# Editing a minibinder against an Idiomarina NTF2 fold immunity protein

Target sequence: MGQETSHETQSKMHAALSFYYAIYREDDLDAAKHFASERLSQLIEHYGSVSAVQRYVLNRYFDRVEISIDPSSFKQYLNRDDEQRVTLVFDGSYDGEMVKDRRDIVLVKEKNLWRVDQILDPRYRP

Starting binder sequence: ESLLAKKLKKLAKVTKDKEIIAVLNKAIKDLPNMDEKELEKLREEVSKKLKHNKDPKVRLALAEFYAAYYFLRQVMRQERKARKRQ

This is the structural model for those sequences.
Amino acid sequence: MGQETSHETQSKMHAALSFYYAIYREDDLDAAKHFASERLSQLIEHYGSVSAVQRYVLNRYFDRVEISIDPSSFKQYLNRDDEQRVTLVFDGSYDGEMVKDRRDIVLVKEKNLWRVDQILDPRYRP
Amino acid sequence: ESLLAKKLKKLAKVTKDKEIIAVLNKAIKDLPNMDEKELEKLREEVSKKLKHNKDPKVRLALAEFYAAYYFLRQVMRQERKARKRQ
Repeated sequence: MGQETSHETQSKMHAALSFYYAIYREDDLDAAKHFASERLSQLIEHYGSVSAVQRYVLNRYFDRVEISIDPSSFKQYLNRDDEQRVTLVFDGSYDGEMVKDRRDIVLVKEKNLWRVDQILDPRYRP
Repeated sequence: ESLLAKKLKKLAKVTKDKEIIAVLNKAIKDLPNMDEKELEKLREEVSKKLKHNKDPKVRLALAEFYAAYYFLRQVMRQERKARKRQ
């Protein structure tokens, strides 16, 4: 992210990065739920552990990861005032091997705060 | 005053442990002069001390601290990468 744009864009980035790093770096599922929509929070609670969430909700394990948001994705997916699709870029490692990935997610605005709502299936991308 | 300093102050207001409050207050004072490595050490220490705290006010303040920290970290890393490509 080269330049700050708006308060709304920063809130979306805060939610996306904080959700993912709560799982991949903090090992703190409760912190992840603060950045998740009610629907995603209930799903996370169902699985009950960071490892299960990585496997069944995020569909990607990392031992170490750096995460960024593709800034062009804010414009690529024209969204409503309360919904935003963005692309996350992952650069990390698992089991001694480098892993790079991209994943689209959907953010929603709940109670005036942006939250991660849906992790999209990679097969939907051309 | 930075967003991260604001979140550390909020965290210091909601925790009741004097040792943790002292750590947070020192971090607030030192924050303008911290490099990326020092900020990561701060994140580790705050997380270790507070991630198991069950007080809802602490849980919220900690999550907001994480948001400010990881956003700042991303900005710092992107600025460093941009300078190296120049």

The target was an NTF2 fold immunity protein domain-containing protein from Idiomarina, or possibly one domain of it. The site was mostly helical, with nonpolar surface at M13, L17, A31 and F35 and charges at R25 and E26. A loop contributed D28, and a strand contributed E66.

The 86-residue binder laid its fourth helix across this surface, from R59 to R77. Its third helix and the following loop approached target R25 and E26.

All structures and outcomes here were computed rather than measured, so read every effect on binding as a prediction.

## 1. F71→A

Binder F71, midway along the contact face of helix 4, rested against target Q10, M13 and H14. Judged against the starting design, F71→A weakened predicted binding. Alanine made no lasting contact, probably because a methyl group could not reach the surface the ring had covered. F71 stayed.

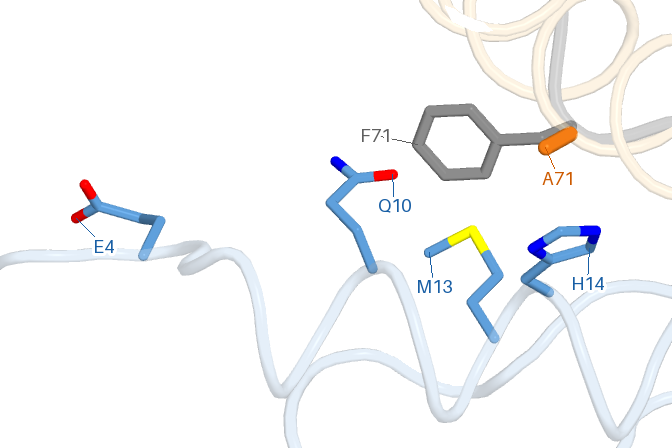
F71→A, with the old side chain in gray, the new one in orange, and target E4, Q10, M13 and H14 in blue. Each close-up shows one of several predicted models, with close polar atoms joined by dashes; only those that persist from model to model count as bonds in the text.

## 2. F71→Y

This edit added a hydroxyl to the same ring beside target Q10, M13 and H14. Checked in silico, F71→Y looked like an upgrade, and the variant became the best design so far. Tyrosine touched the same residues, so the contacts did not explain the gain, though a polar tip may suit this partly polar patch.

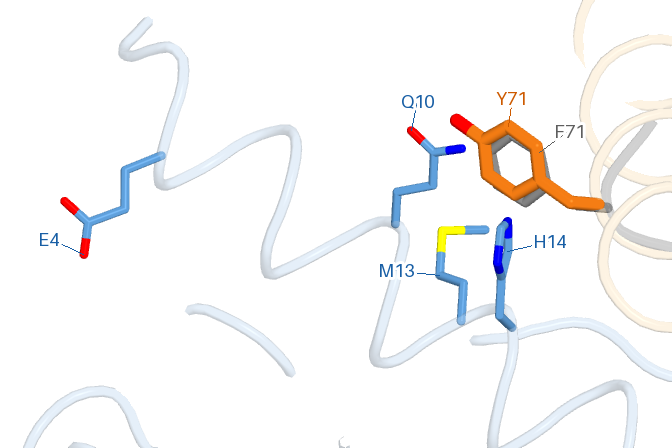
F71→Y beside target Q10, M13 and H14.

## 3. Q74→Y

One turn farther along, binder Q74 lay against target L17 and S68. The binder bearing Q74→Y was predicted to engage the target more tightly than the best design so far, and the edit was kept. Tyrosine retained those neighbors, reached target M13 and hydrogen-bonded to the backbone of I69. A ring plausibly filled the space between the target's helix and strand better than glutamine had.

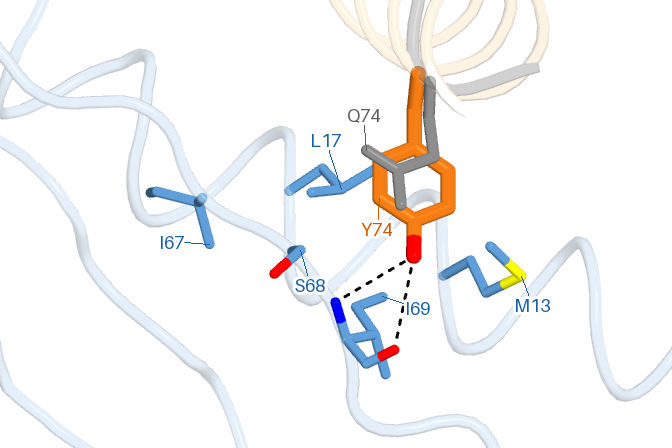
Q74→Y among target M13, L17, S68 and I69.

## 4. R77→N

Binder R77, late in helix 4, leaned on target E66 and formed a salt bridge with it. Placed in the best design so far, R77→N left predicted binding about where it was. The shorter, neutral asparagine only grazed E66, suggesting that the bridge was worth little, as is common where water competes for the charges. R77 stayed.

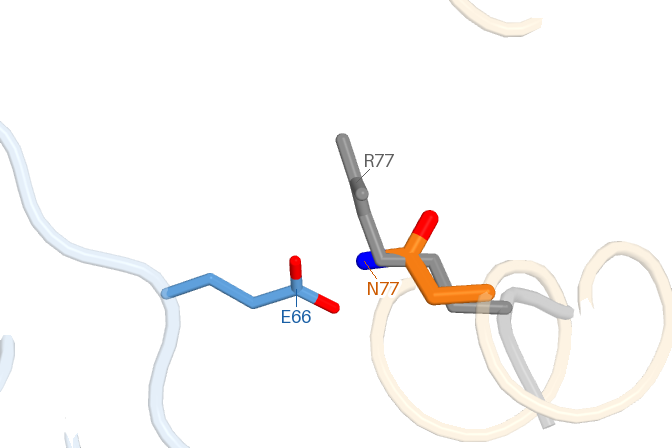
R77→N next to target E66.

## 5. Y71→N

Binder Y71 covered target Q10, M13 and H14. Compared with the best design so far, Y71→N diminished computed binding and was dropped.

Asparagine touched only H14. Elsewhere, binder K51 and Y66 lost hydrogen bonds to target E26, binder A63 traded target F35 for A31, and binder L60 met target H34. Together with the alanine result, this suggested that position 71 needed a ring's bulk, which polarity alone could not replace.

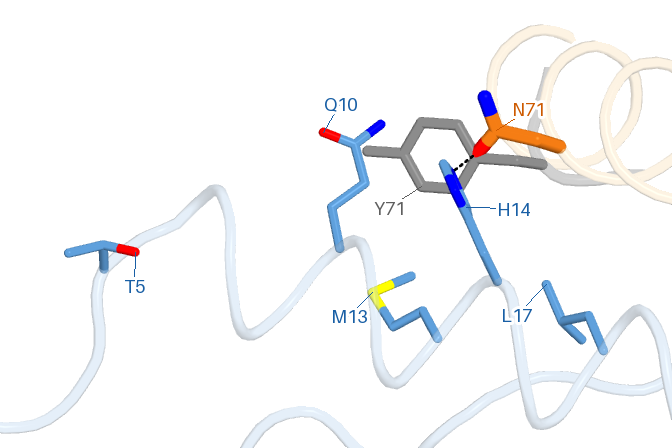
Y71→N with target Q10, M13, H14 and L17.

## 6. E40→D and Y70→M

Binder E40, on helix 3, formed a salt bridge with target R25. Binder Y70, on helix 4, nestled against target Y21, R25 and E26, hydrogen-bonding to the latter two. In silico, E40→D with Y70→M looked like a severe downgrade, and neither was kept. The binder could not be placed reliably on the target, so there were no new contacts to read, and this variant alone could not apportion the blame.

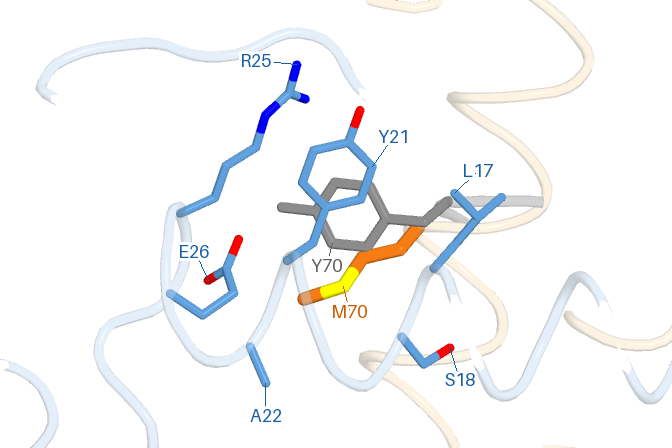
Y70→M from the paired edit, with target L17, S18, Y21, A22, R25 and E26.

## 7. Y70→M

Here binder E40 was left alone, and only the tyrosine facing target Y21, R25 and E26 changed. The binder bearing Y70→M was predicted to hold the target far less tightly than the best design so far. Again no trustworthy pose emerged, so this edit sufficed for the collapse. Flexible methionine offers neither a flat ring nor a hydroxyl, and either or both may have anchored the helix. Y70 stayed.

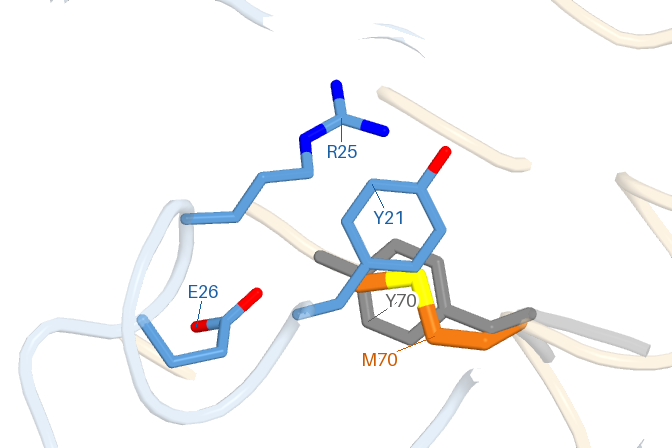
Y70→M alone, with target Y21, R25 and E26.

## 8. A63→I

Binder A63, earlier in helix 4, sat against target H34 and F35. Introduced into the best design so far, A63→I shifted predicted binding sharply for the worse and was discarded.

Isoleucine met target S18, A22, E26 and A31 instead, while binder Y66 lost its hydrogen bond to E26 and its contact with A31. A side chain branching so near the backbone may not have fitted the original spot, forcing the binder to move.

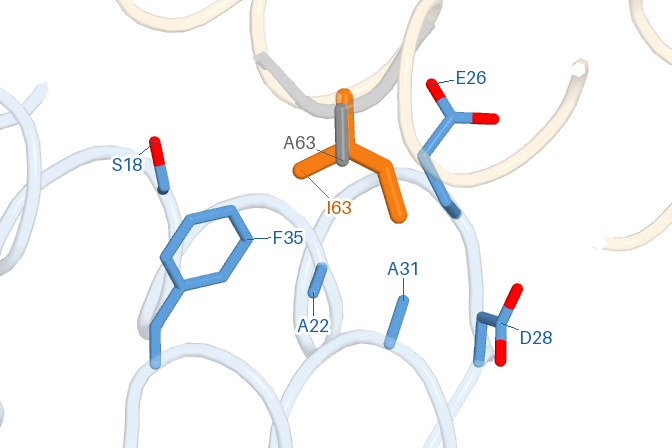
A63→I, with the old binder laid onto the new pose, near target S18, A22, E26, A31 and F35.

## 9. A63→Y and R73→E

Binder A63 touched target H34 and F35. On the same helix, R73 hydrogen-bonded to target Y21 and paired with E66, but lay near the positive R25. Judged against the best design so far, A63→Y with R73→E improved predicted binding, and both were carried forward.

Tyrosine spread across target D30, A31, H34 and F35. Binder E73 gave up the arginine's interactions and sat near the like-charged E66, while binder R77 gained a hydrogen bond to target S68. Broader packing at 63 and relief of repulsion from R25 were both plausible causes, but neither edit was tested alone.

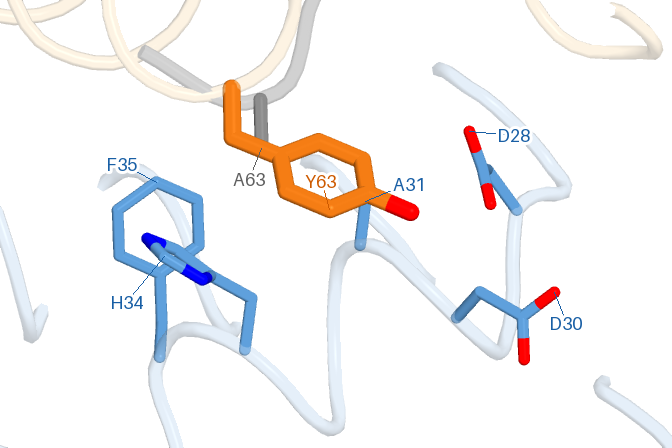
A63→Y with target D30, A31, H34 and F35.

## 10. Y63→F and Y74→H

Binder Y63 covered target D30, A31, H34 and F35, while Y74 touched target M13, L17 and S68 and bonded to the I69 backbone. Checked computationally, Y63→F with Y74→H looked like a wash, so both tyrosines stayed.

Both new rings preserved the packing. The I69 bond disappeared, and binder Q78 gained one to target S68. Neither hydroxyl seemed essential, although opposing effects could have cancelled.

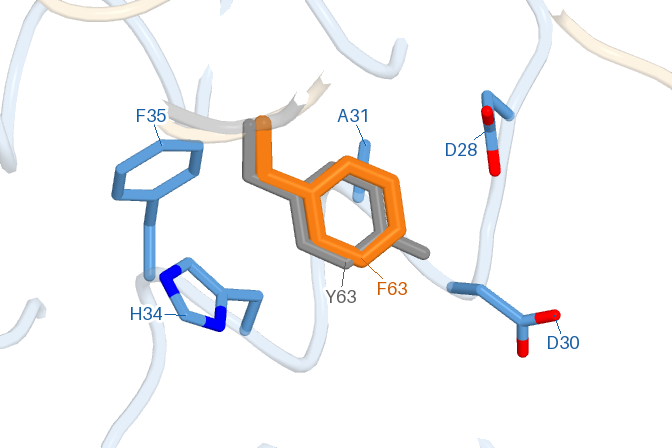
Y63→F beside target D30, A31, H34 and F35.

## 11. E40→Q

By now binder E40, on helix 3, only brushed target R25. The binder bearing E40→Q was predicted to engage the target about as tightly as the best design so far. Glutamine made no persistent contact, and R25 paired with binder E73. Position 40 appeared peripheral, and the edit was not adopted.

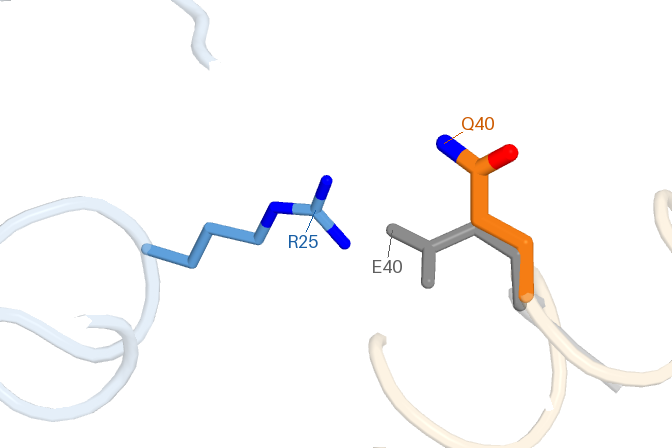
E40→Q near target R25.

## 12. A67→S

Binder A67, on helix 4, was tucked against target H14 and F35. Placed in the best design so far, A67→S left computed binding essentially unchanged. Serine kept the F35 contact and hydrogen-bonded to H14 through both side chain and backbone. Those bonds perhaps only repaid the cost of stripping water from the hydroxyl. A67 stayed.

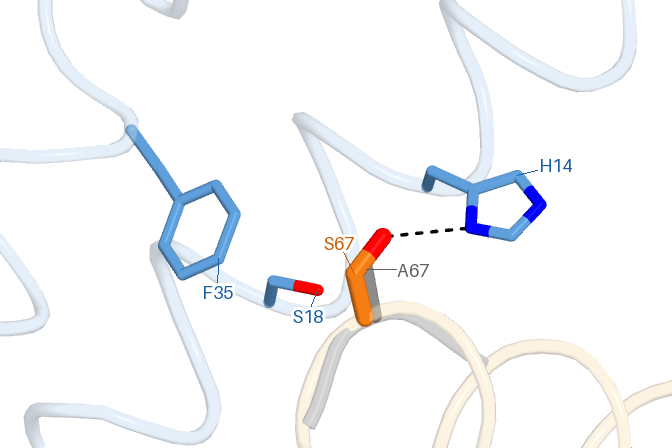
A67→S with target H14, S18 and F35.

## 13. Y63→M and M76→R

Binder Y63 lay over target D30, A31, H34 and F35, whereas M76, also on helix 4, had no regular partner. Against the best design so far, Y63→M with M76→R made no real difference to predicted binding, and neither was kept.

Methionine held A31, H34 and F35 but not D30, and arginine likewise found no partner. Binder Y66 lost target A31, while binder E73 paired with target R25. An unbranched nonpolar chain could apparently stand in for the ring at 63.

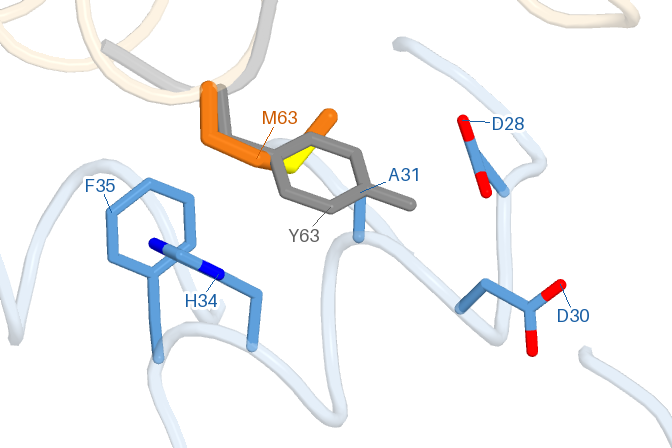
Y63→M with target D30, A31, H34 and F35.

## 14. Y74→H

This variant changed only binder Y74, which contacted target M13, L17, S68 and the I69 backbone. In silico, Y74→H looked like an even trade, and Y74 stayed.

Histidine kept the packing without the I69 hydrogen bond. Binder E73 gained a salt bridge to target R25, and binder R77 and Q78 gained hydrogen bonds to target Y21 and S68, respectively. The ring probably mattered more than the backbone bond, unless these new interactions compensated.

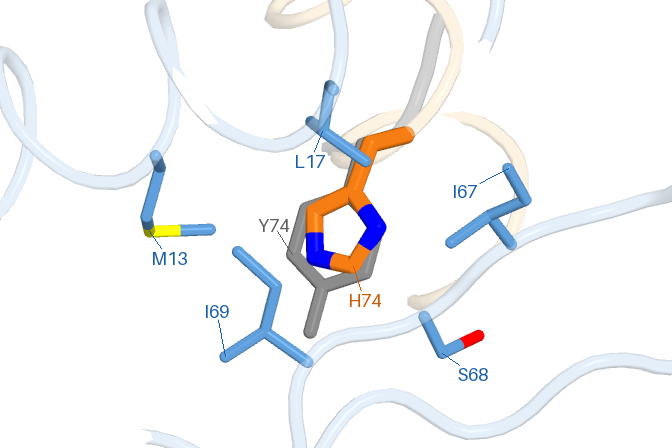
Y74→H among target M13, L17, S68 and I69.

## 15. Y66→M

Binder Y66, on helix 4, pressed against target E26 and A31 and hydrogen-bonded to E26. With Y66→M, the binder was expected to hold about as tightly as the best design so far. Methionine kept both neighbors without the bond, and binder K51 gained a hydrogen bond to the backbone of target D27. Filling the space seemed sufficient here. Y66 stayed.

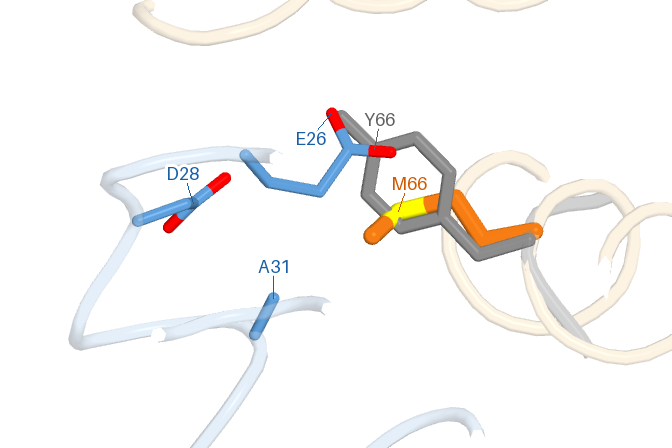
Y66→M beside target E26, D28 and A31.

## 16. S47→N and Y63→W

Binder S47, on helix 3, hydrogen-bonded to target E26, and binder Y63 covered target D30, A31, H34 and F35. Placed in the best design so far, S47→N with Y63→W shifted predicted binding unfavorably, and both were dropped.

Asparagine lay against E26 and bonded to its side chain and backbone, while tryptophan kept the tyrosine's neighbors. The contacts did not explain the loss, though either larger residue might have strained the fit.

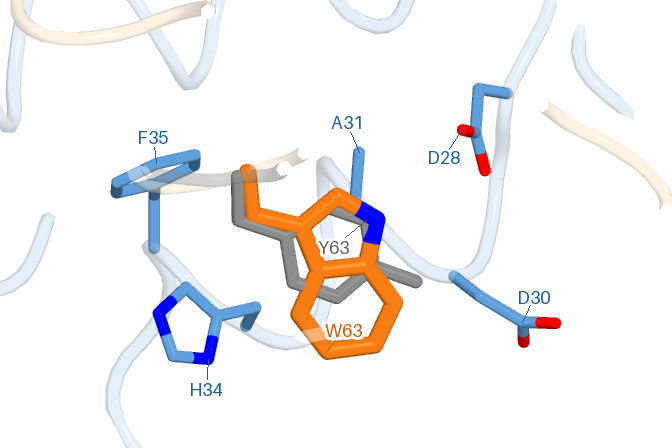
Y63→W with target D30, A31, H34 and F35.

## What this target wants from a binder

The best design overall carried A63→Y, F71→Y, R73→E and Q74→Y. It was predicted to bind far better than the start, with a confidently modelled interface.

Final sequence: ESLLAKKLKKLAKVTKDKEIIAVLNKAIKDLPNMDEKELEKLREEVSKKLKHNKDPKVRLALYEFYAAYYYLEYVMRQERKARKRQ

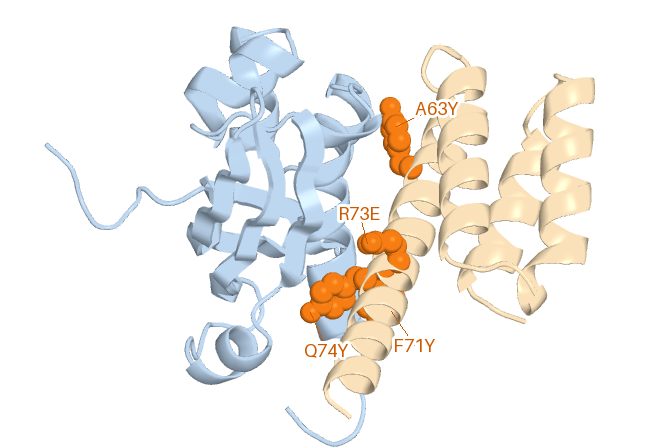
The whole final complex, with the target in pale blue, the binder in pale orange and the side chains that differ from the start as orange spheres.

The predictions favored a row of rings along binder helix 4. They preferred tyrosine at 70, against target Y21, R25 and E26, and tyrosine over phenylalanine at 71, against Q10, M13 and H14. At 74, tyrosine or histidine served between target M13, L17 and S68. At 63, tyrosine, phenylalanine and methionine appeared comparable over target A31, H34 and F35, though each was tested alongside another edit, tyrosine with R73→E.

Binder R43, S47 and K51 made polar contacts with target E26, and R59 paired with target D28 and D30, but their individual worth went untested. Position 67 accepted alanine or serine and position 66 tolerated methionine, while the charges at 40 and 77 seemed dispensable.

The predictions argued against methionine at 70, small side chains at 71, isoleucine at 63, and the combination of asparagine at 47 with tryptophan at 63. Overall, they favored well-fitted coverage of the target's surface more consistently than additional hydrogen bonds or salt bridges.